Student: What surface does this nanobody cover on its target, the gammaproteobacterial UPF0102 protein DRR11_12605? I have both sequences here.

Target: MAGNATRQLARRRGHKAELEALKYLKANGLTPVARNFRCRFGEVDHIMCDGNCLVFVEVRYRASSRFVSAAASVDRHKQRKLVQTAASFLSQHAEYRNHNVRFDVLAFDKAPDRQCELQWIKDAFRP

Starting nanobody: QVQLVESGGGLVQTGGSLRLSCAASGRTSSLHSMGWFRQAPGKEREFVSSIVLLLDFEFYANSVKGRFTISRDNAKNTVYLQMNSLKAEDTAVYYCAAGGYDGDGYDDDDDFDYWGQGTQVTVSS

Co-folded model of the target and the binder:
């Protein structure tokens, strides 16, 4: 039961982080395009427009990691899955085929004083 | 249906270079990615490099970064693997692979649906 309760808490915090990320992105002038887009390769949390740029946003939350920040946790395998997911979205939405494409990370980390800090890492990975 | 044909394998000395080609034919408009894997005798097949075709995003295994370059010819449905500074551990059969948008697998191992027959690369001292 402890493992199940811990998993539910982590999912709830992840969902809350996704909602806070959306609010933050909108407040910074991005317009929503889609949420939780899913395909055979994976899922992307938010797809936003920033002018002529389509932004694929991965939201990360680290509840207790003092040694590894959420921003540092997007490895090459996950990057590849996210890029494949973005390509799938574009294949289904011809209206965005001429947009520039960018991958951002919104990271929620706990500080030692128990405050949750937000980092927005624009253009977080490229080949 | 997509068919993949590799070419360009061969024997080369340590420190040398080789360029592999993979020509795709058939329903190539349905492809999202193409890439390269390799398998040495007695070892599991391992990822080398891939490219997401719509976005031109390139990925490399750590063991080949800085030495290998994937590229493509948009007009010819062909991808290339330029292999420089070759080492003995690069000796393997190299397979071209391609993945389509229309698969229904959600497993990480199901990214590539189509495979070539392989081309031998041998690096000698």
């Amino acid at each position: 039961m402890a493992g199940n309760a811990t998993r539910q808490l982590a999912r709830r915090r992840g969902h809350k982080a996704e909602l806070e990320a959306l609010k933050y992105l909108k407040a910074n002038g991005l317009t929503p395009v889609a949420r939780n887009f899913r395909c055979r390769f994976g899922e992307v949390d938010h797809i936003m427009c920033d002018g002529n740029c389509l932004v694929f946003v991965e939201v990360r939350y680290r509840a207790s990691s003092r040694f590894v920040s959420a921003a540092a946790s997007v490895d090459r395998h996950k990057q590849r899955k996210l890029v494949q997911t973005a390509a799938s979205f574009l294949s289904q939405h011809a209206e965005y085929r001429n947009h520039n494409v960018r991958f951002d990370v919104l990271a929620f980390d706990k500080a030692p004083d128990r405050q949750c800090e937000l980092q927005w890492i624009k253009d977080a990975f490229r080949p | 249906q997509v068919q993949l044909v590799e070419s360009g394998g061969g024997l080369v000395q340590t420190g040398g270079s080789l360029r592999l080609s993979c020509a795709a034919s058939g329903r190539t408009s349905s492809l999202h990615s193409m890439g390269w894997f390799r398998q040495a005798p007695g070892k599991e097949r391992e990822f080398v490099s891939s490219i997401v075709l719509l976005l031109d995003f390139e990925f490399y295994a750590n063991s080949v970064k800085g030495r290998f370059t994937i590229s493509r010819d948009n007009a010819k449905n062909t991808v290339y693997l330029q292999m420089n500074s070759l080492k003995a551990e690069d000796t393997a059969v190299y397979y071209c692979a391609a993945g389509g948008y229309d698969g229904d697998g959600y497993d990480d191992d199901d990214d590539f649906d189509y495979w070539g027959q392989g081309t031998q690369v041998t690096v000698s001292s």

Tutor: Mainly a helical face, plus neighboring strands and loops. Numbering each chain sequentially, the binder's CDR2 covers a hydrophobic patch around target Val83, Ala87 and Phe103, while its acidic CDR3 meets target Arg40, Arg80 and Lys81. The structures, and every verdict on whether binding rises, falls or holds, come from computation rather than measurement.

Student: Take Gly105 to Ser, in the binder's CDR3. Is that a stronger or weaker binder than the starting design?

Tutor: A much weaker one, by prediction. Gly105 only grazes target Arg40, yet the serine variant has no reliable pose. That contact explains little; perhaps the loop needs a backbone shape that glycine allows.

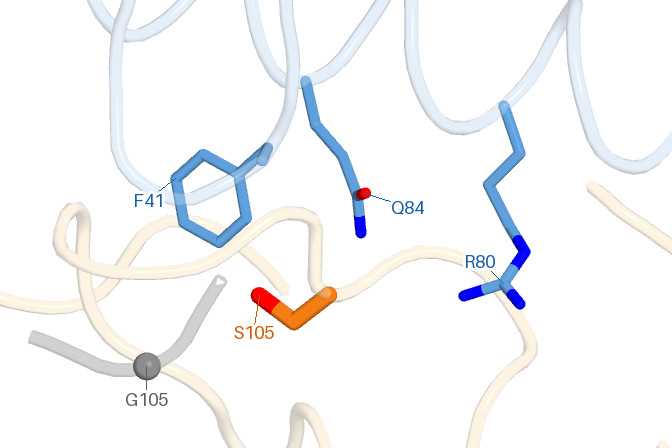
Gly105 to Ser, overlaid on the earlier pose, with the old side chain gray, the new one orange, and target Phe41, Arg80 and Gln84 blue. The close-ups each come from a single predicted structure, whose polar contacts are dashed; only those that persist from model to model count as bonds in the text.

Student: Would Tyr106 to Asp, next door, bind better or worse?

Tutor: Better, in the prediction, so this becomes the current lead. Tyrosine skims target Arg40, and aspartate makes no lasting contact. Elsewhere, binder Asn62 gains a hydrogen bond to target Arg76, while binder Leu55 loses target Ala86. Extra negative charge may suit this basic surface, but no direct contact shows that.

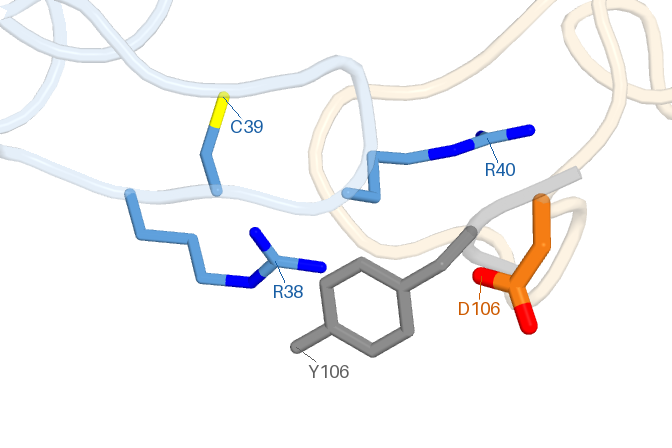
Tyr106 to Asp, with target Arg38, Cys39 and Arg40.

Student: Should Val52 to Ala, in CDR2, raise or lower binding?

Tutor: The expectation is that it lowers it sharply. Valine rests against target Val83, and with alanine no dependable pose emerges. Removing two methyl groups probably spoils a close hydrophobic fit.

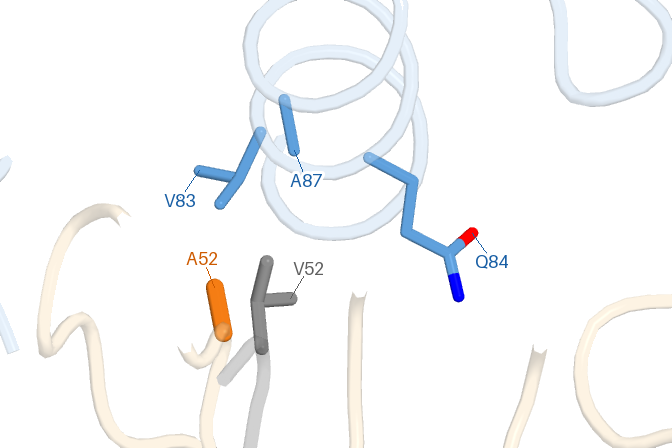
Val52 to Ala, with target Val83, Gln84 and Ala87.

Student: Quick check on Glu58 to Asp, also in CDR2: gain, loss or wash?

Tutor: A predicted wash. Glutamate has no stable contact, and aspartate merely brushes target Arg126 and Pro127. The charge is preserved and little seems to depend on the length, so we keep glutamate.

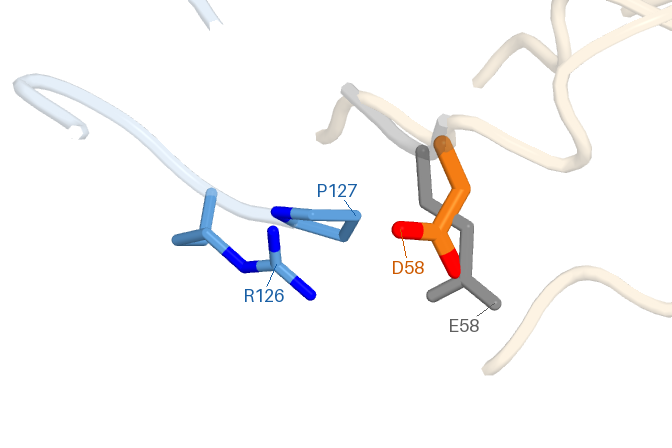
Glu58 to Asp, with target Arg126 and Pro127.

Student: Suppose we introduce Asp108 to Gly in CDR3. Is binding predicted to drop?

Tutor: No, it should stay level. Asp108 meets target His77 and Lys81 in the starting design, but has no consistent partner in the current lead, and neither does glycine. This charge looks dispensable, though the mutation is not adopted.

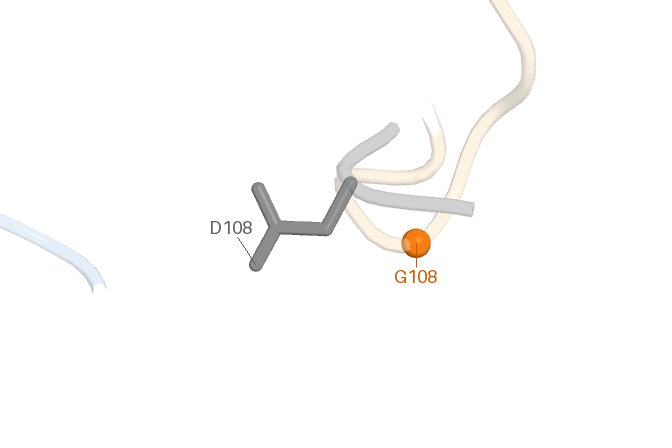
Asp108 to Gly, with the old binder overlaid on the new pose and no target residue close enough to draw.

Student: Does Leu54 to Arg, in CDR2, make a stronger or weaker binder?

Tutor: Neither; the two are predicted to be equivalent. Both lie against target Ala87 and Leu90, arginine presumably using its hydrocarbon stem. It also hydrogen-bonds to the backbone of that leucine, without evident benefit. Leu54 stays.

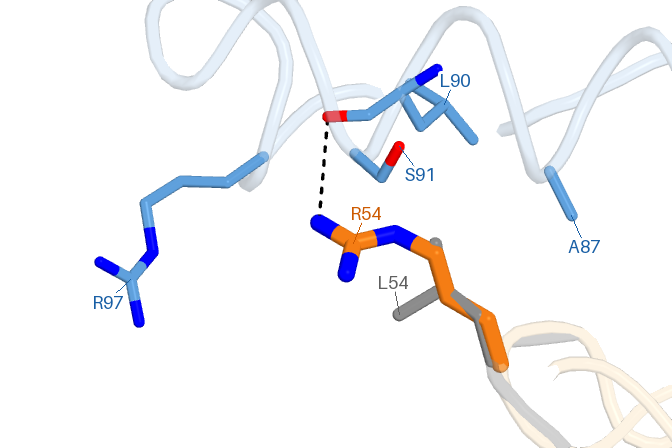
Leu54 to Arg, with target Ala87, Leu90, Ser91 and Arg97.

Student: Would Val52 to Met bind better or worse than the current lead?

Tutor: Far worse, as modelled. In place of valine's contact with target Val83, we again get no trustworthy pose. Since smaller and longer side chains both fare badly, the site probably needs valine's compact, branched shape.

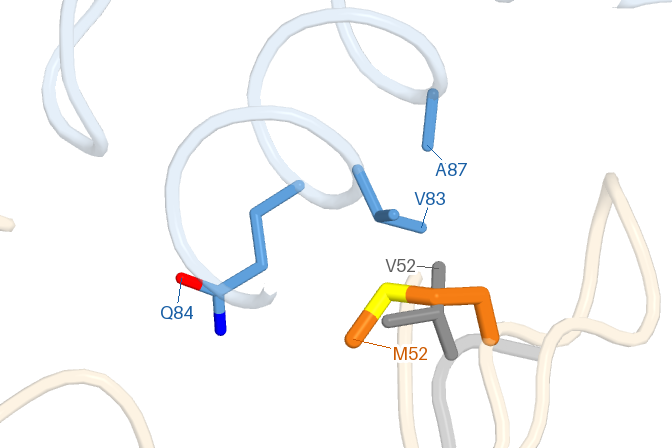
Val52 to Met, with target Val83, Gln84 and Ala87.

Student: Would you expect Tyr101 to Ser, in CDR3, to raise or lower binding?

Tutor: To lower it, and by a lot. Tyrosine lies across target Ser88 and Ser91, whereas serine just grazes target Arg40. Binder Ser33 gains a hydrogen bond to target Gln84, and binder Leu54 reaches target Ser91, but these apparently cannot replace the ring's broad contact.

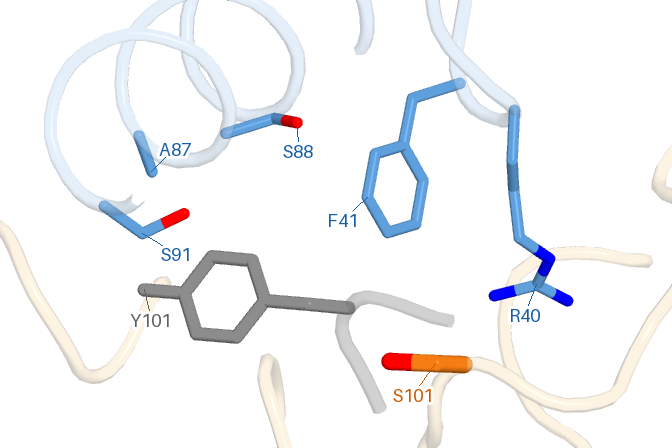
Tyr101 to Ser, with target Arg40, Phe41, Ala87, Ser88 and Ser91.

Student: Leu55 to Thr, in CDR2: gain, loss or wash?

Tutor: A large predicted loss. Leucine sits against target Ala87, and the threonine variant cannot be placed with confidence. A shorter, polar side chain is likely a poor match for this hydrophobic patch.

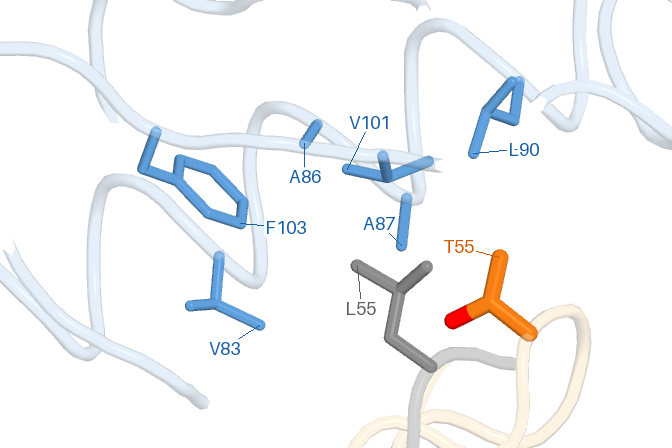
Leu55 to Thr, with target Val83, Ala86, Ala87, Leu90, Val101 and Phe103.

Student: If we make Phe112 to Tyr in CDR3, does predicted binding drop?

Tutor: No, it holds level. Both rings only skim target Arg40 and Arg80, and tyrosine adds a faint touch on target Gln84. The hydroxyl seems to find no useful partner, so the current lead stands.

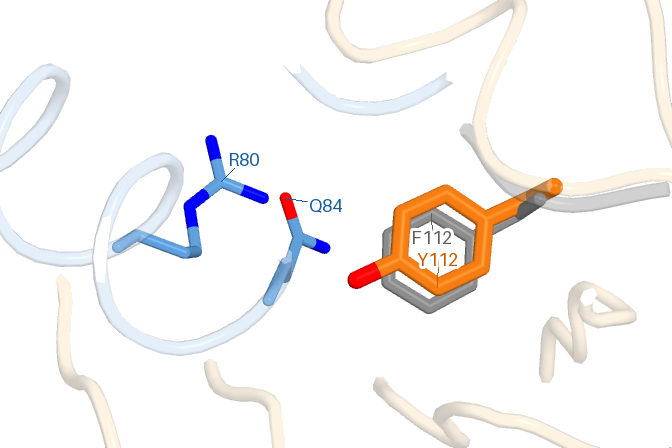
Phe112 to Tyr, with target Arg80 and Gln84.

Student: Is Gly99 to Ile, near the start of CDR3, stronger or weaker?

Tutor: Stronger, by prediction, and we carry it forward. Glycine makes no persistent contact, while isoleucine settles against target Phe41. Covering that aromatic ring plausibly outweighs the loss of a backbone hydrogen bond between binder Asp110 and target Arg40.

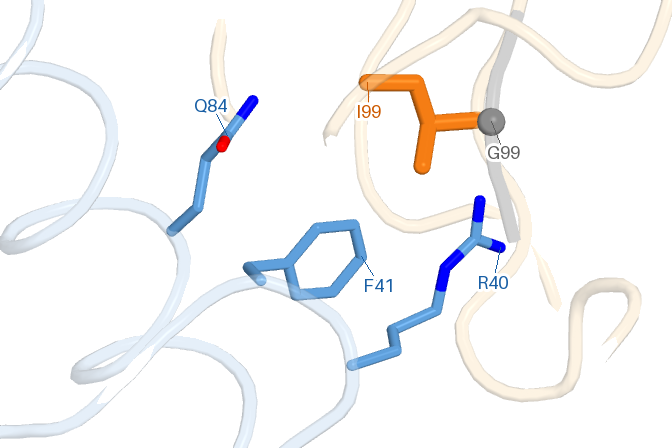
Gly99 to Ile, with target Arg40, Phe41 and Gln84.

Student: Would Gly103 to Trp, further along that loop, bind better or worse?

Tutor: Much worse, in the prediction. Glycine hardly reaches target Arg40, while tryptophan presses against target Cys39 and Arg40. The added contact doesn't explain the loss; the bulky ring may distort the loop.

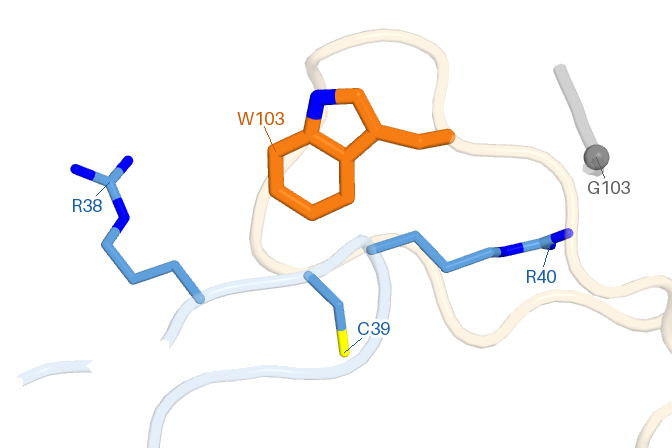
Gly103 to Trp, with the old binder overlaid on the new pose, beside target Arg38, Cys39 and Arg40.

Student: Should Leu55 to Val raise or lower binding?

Tutor: Lower it, most likely. In the current lead, leucine nestles against target Ala87 and Val101; valine only brushes target Val83, Leu90 and Val101. The predicted loss is milder than with the similarly sized threonine, suggesting that both reach and hydrophobicity matter here.

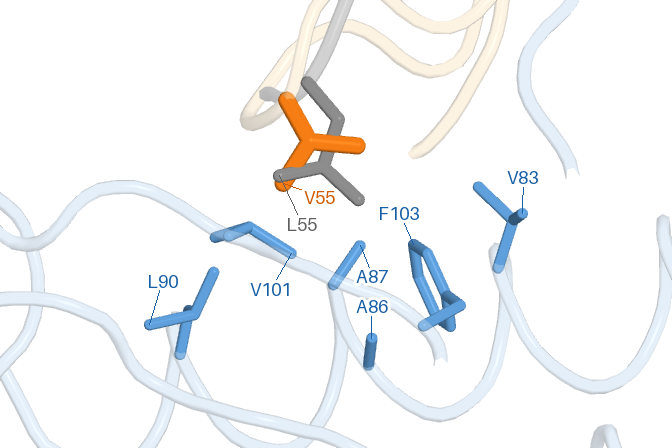
Leu55 to Val, with target Val83, Ala86, Ala87, Leu90, Val101 and Phe103.

Student: And Tyr101 to Met: gain, loss or wash?

Tutor: A heavy loss is predicted. Methionine keeps tyrosine's contact with target Ser91 but gives up target Ser88. Together with the serine result, this suggests the helix favors a broad ring, although the role of tyrosine's hydroxyl remains untested.

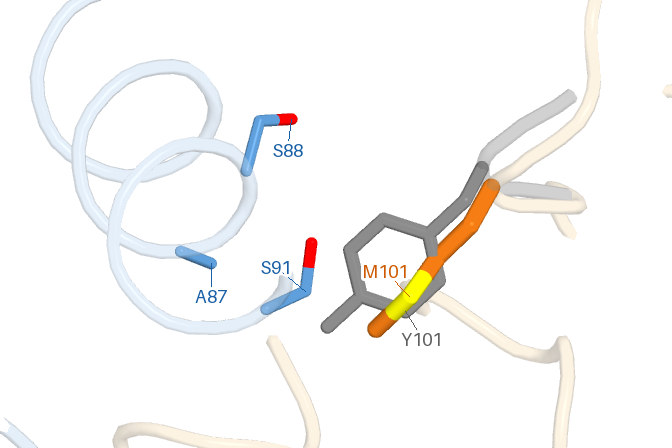
Tyr101 to Met, with target Ala87, Ser88 and Ser91.

Student: Assume Ile99 to Met. Is binding predicted to drop?

Tutor: No, it is expected to stay about the same. Both side chains cover target Phe41, though binder Phe57 loses touch with target Phe125. Hydrophobic bulk seems to matter more than exact shape here. We retain isoleucine.

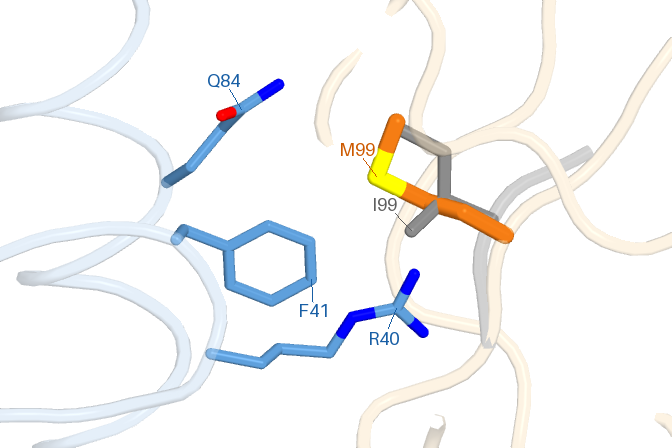
Ile99 to Met, with target Arg40, Phe41 and Gln84.

Student: Does His32 to Asn, in CDR1, give a stronger or weaker binder?

Tutor: A stronger one, as computed, making it the current lead. Asparagine keeps histidine's contacts with target Phe41 and Gln84, including the hydrogen bond to the latter's backbone, but leaves target Ala87. Binder Ser33 now hydrogen-bonds to target Gln84, binder Val52 leans on that same residue, and binder Leu55 regains target Ala86. Binder Asp111 loses a backbone hydrogen bond to target Arg40. The smaller side chain may let its neighbors seat more closely.

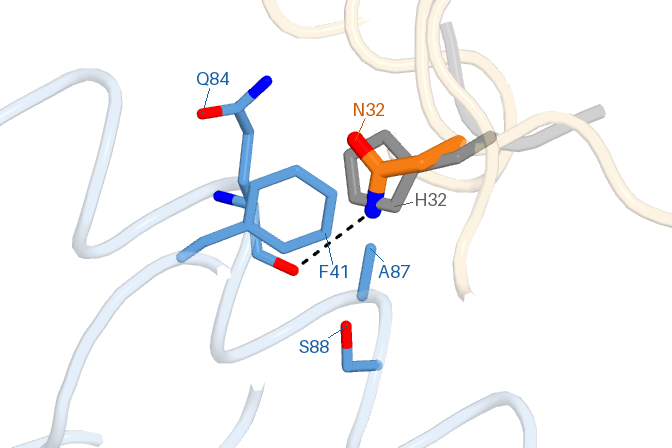
His32 to Asn, with target Phe41, Gln84, Ala87 and Ser88.

Student: Would Phe57 to Pro, in CDR2, bind better or worse?

Tutor: Worse, according to the prediction. Phenylalanine spans target Val83, Phe103, Phe125, Arg126 and Pro127, while proline keeps only Val83 and Pro127. Binder Asn32 gains a hydrogen bond to target Gln84, which apparently cannot offset the lost aromatic packing.

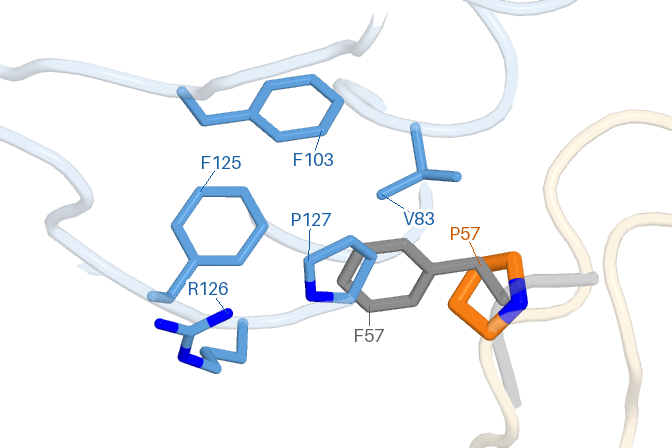
Phe57 to Pro, with target Val83, Phe103, Phe125, Arg126 and Pro127.

Student: Which design comes out best overall?

Tutor: The one combining Tyr106 to Asp, Gly99 to Ile and His32 to Asn. It has a confidently modelled interface and is predicted to bind far better than the start.

Final nanobody: QVQLVESGGGLVQTGGSLRLSCAASGRTSSLNSMGWFRQAPGKEREFVSSIVLLLDFEFYANSVKGRFTISRDNAKNTVYLQMNSLKAEDTAVYYCAAIGYDGDGDDDDDDFDYWGQGTQVTVSS

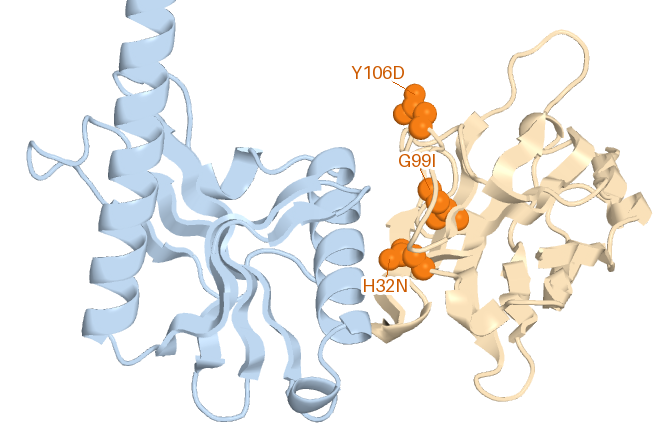
The final complex, with the target pale blue, the binder pale orange and the side chains that differ from the start as orange spheres.

Student: So what does this target want from a binder?

Tutor: The predictions favor well-fitted hydrophobic side chains in CDR2: compact Val52 on target Val83, Leu55 reaching target Ala87 and Val101, and aromatic Phe57 against target Phe103 and Phe125. Binder position 54 is more forgiving, accepting leucine or arginine.

They also favor binder Tyr101 across target Ser88 and Ser91, isoleucine or methionine at binder position 99 against target Phe41, and small, polar binder Asn32 beside target Gln84.

An acidic CDR3 appears to suit the basic residues. In the final model, binder Asp107, Asp109 and Asp113 form salt bridges with target Lys81, Arg80 and Arg40, respectively, though none of the three is tested by mutation.

On the binder, the predictions argue against resizing Val52, shortening Leu55, or removing the aromatic rings at 57 and 101. They also favor keeping glycine at 103 and 105, where even a residue that scarcely meets the target may be holding the loop in shape.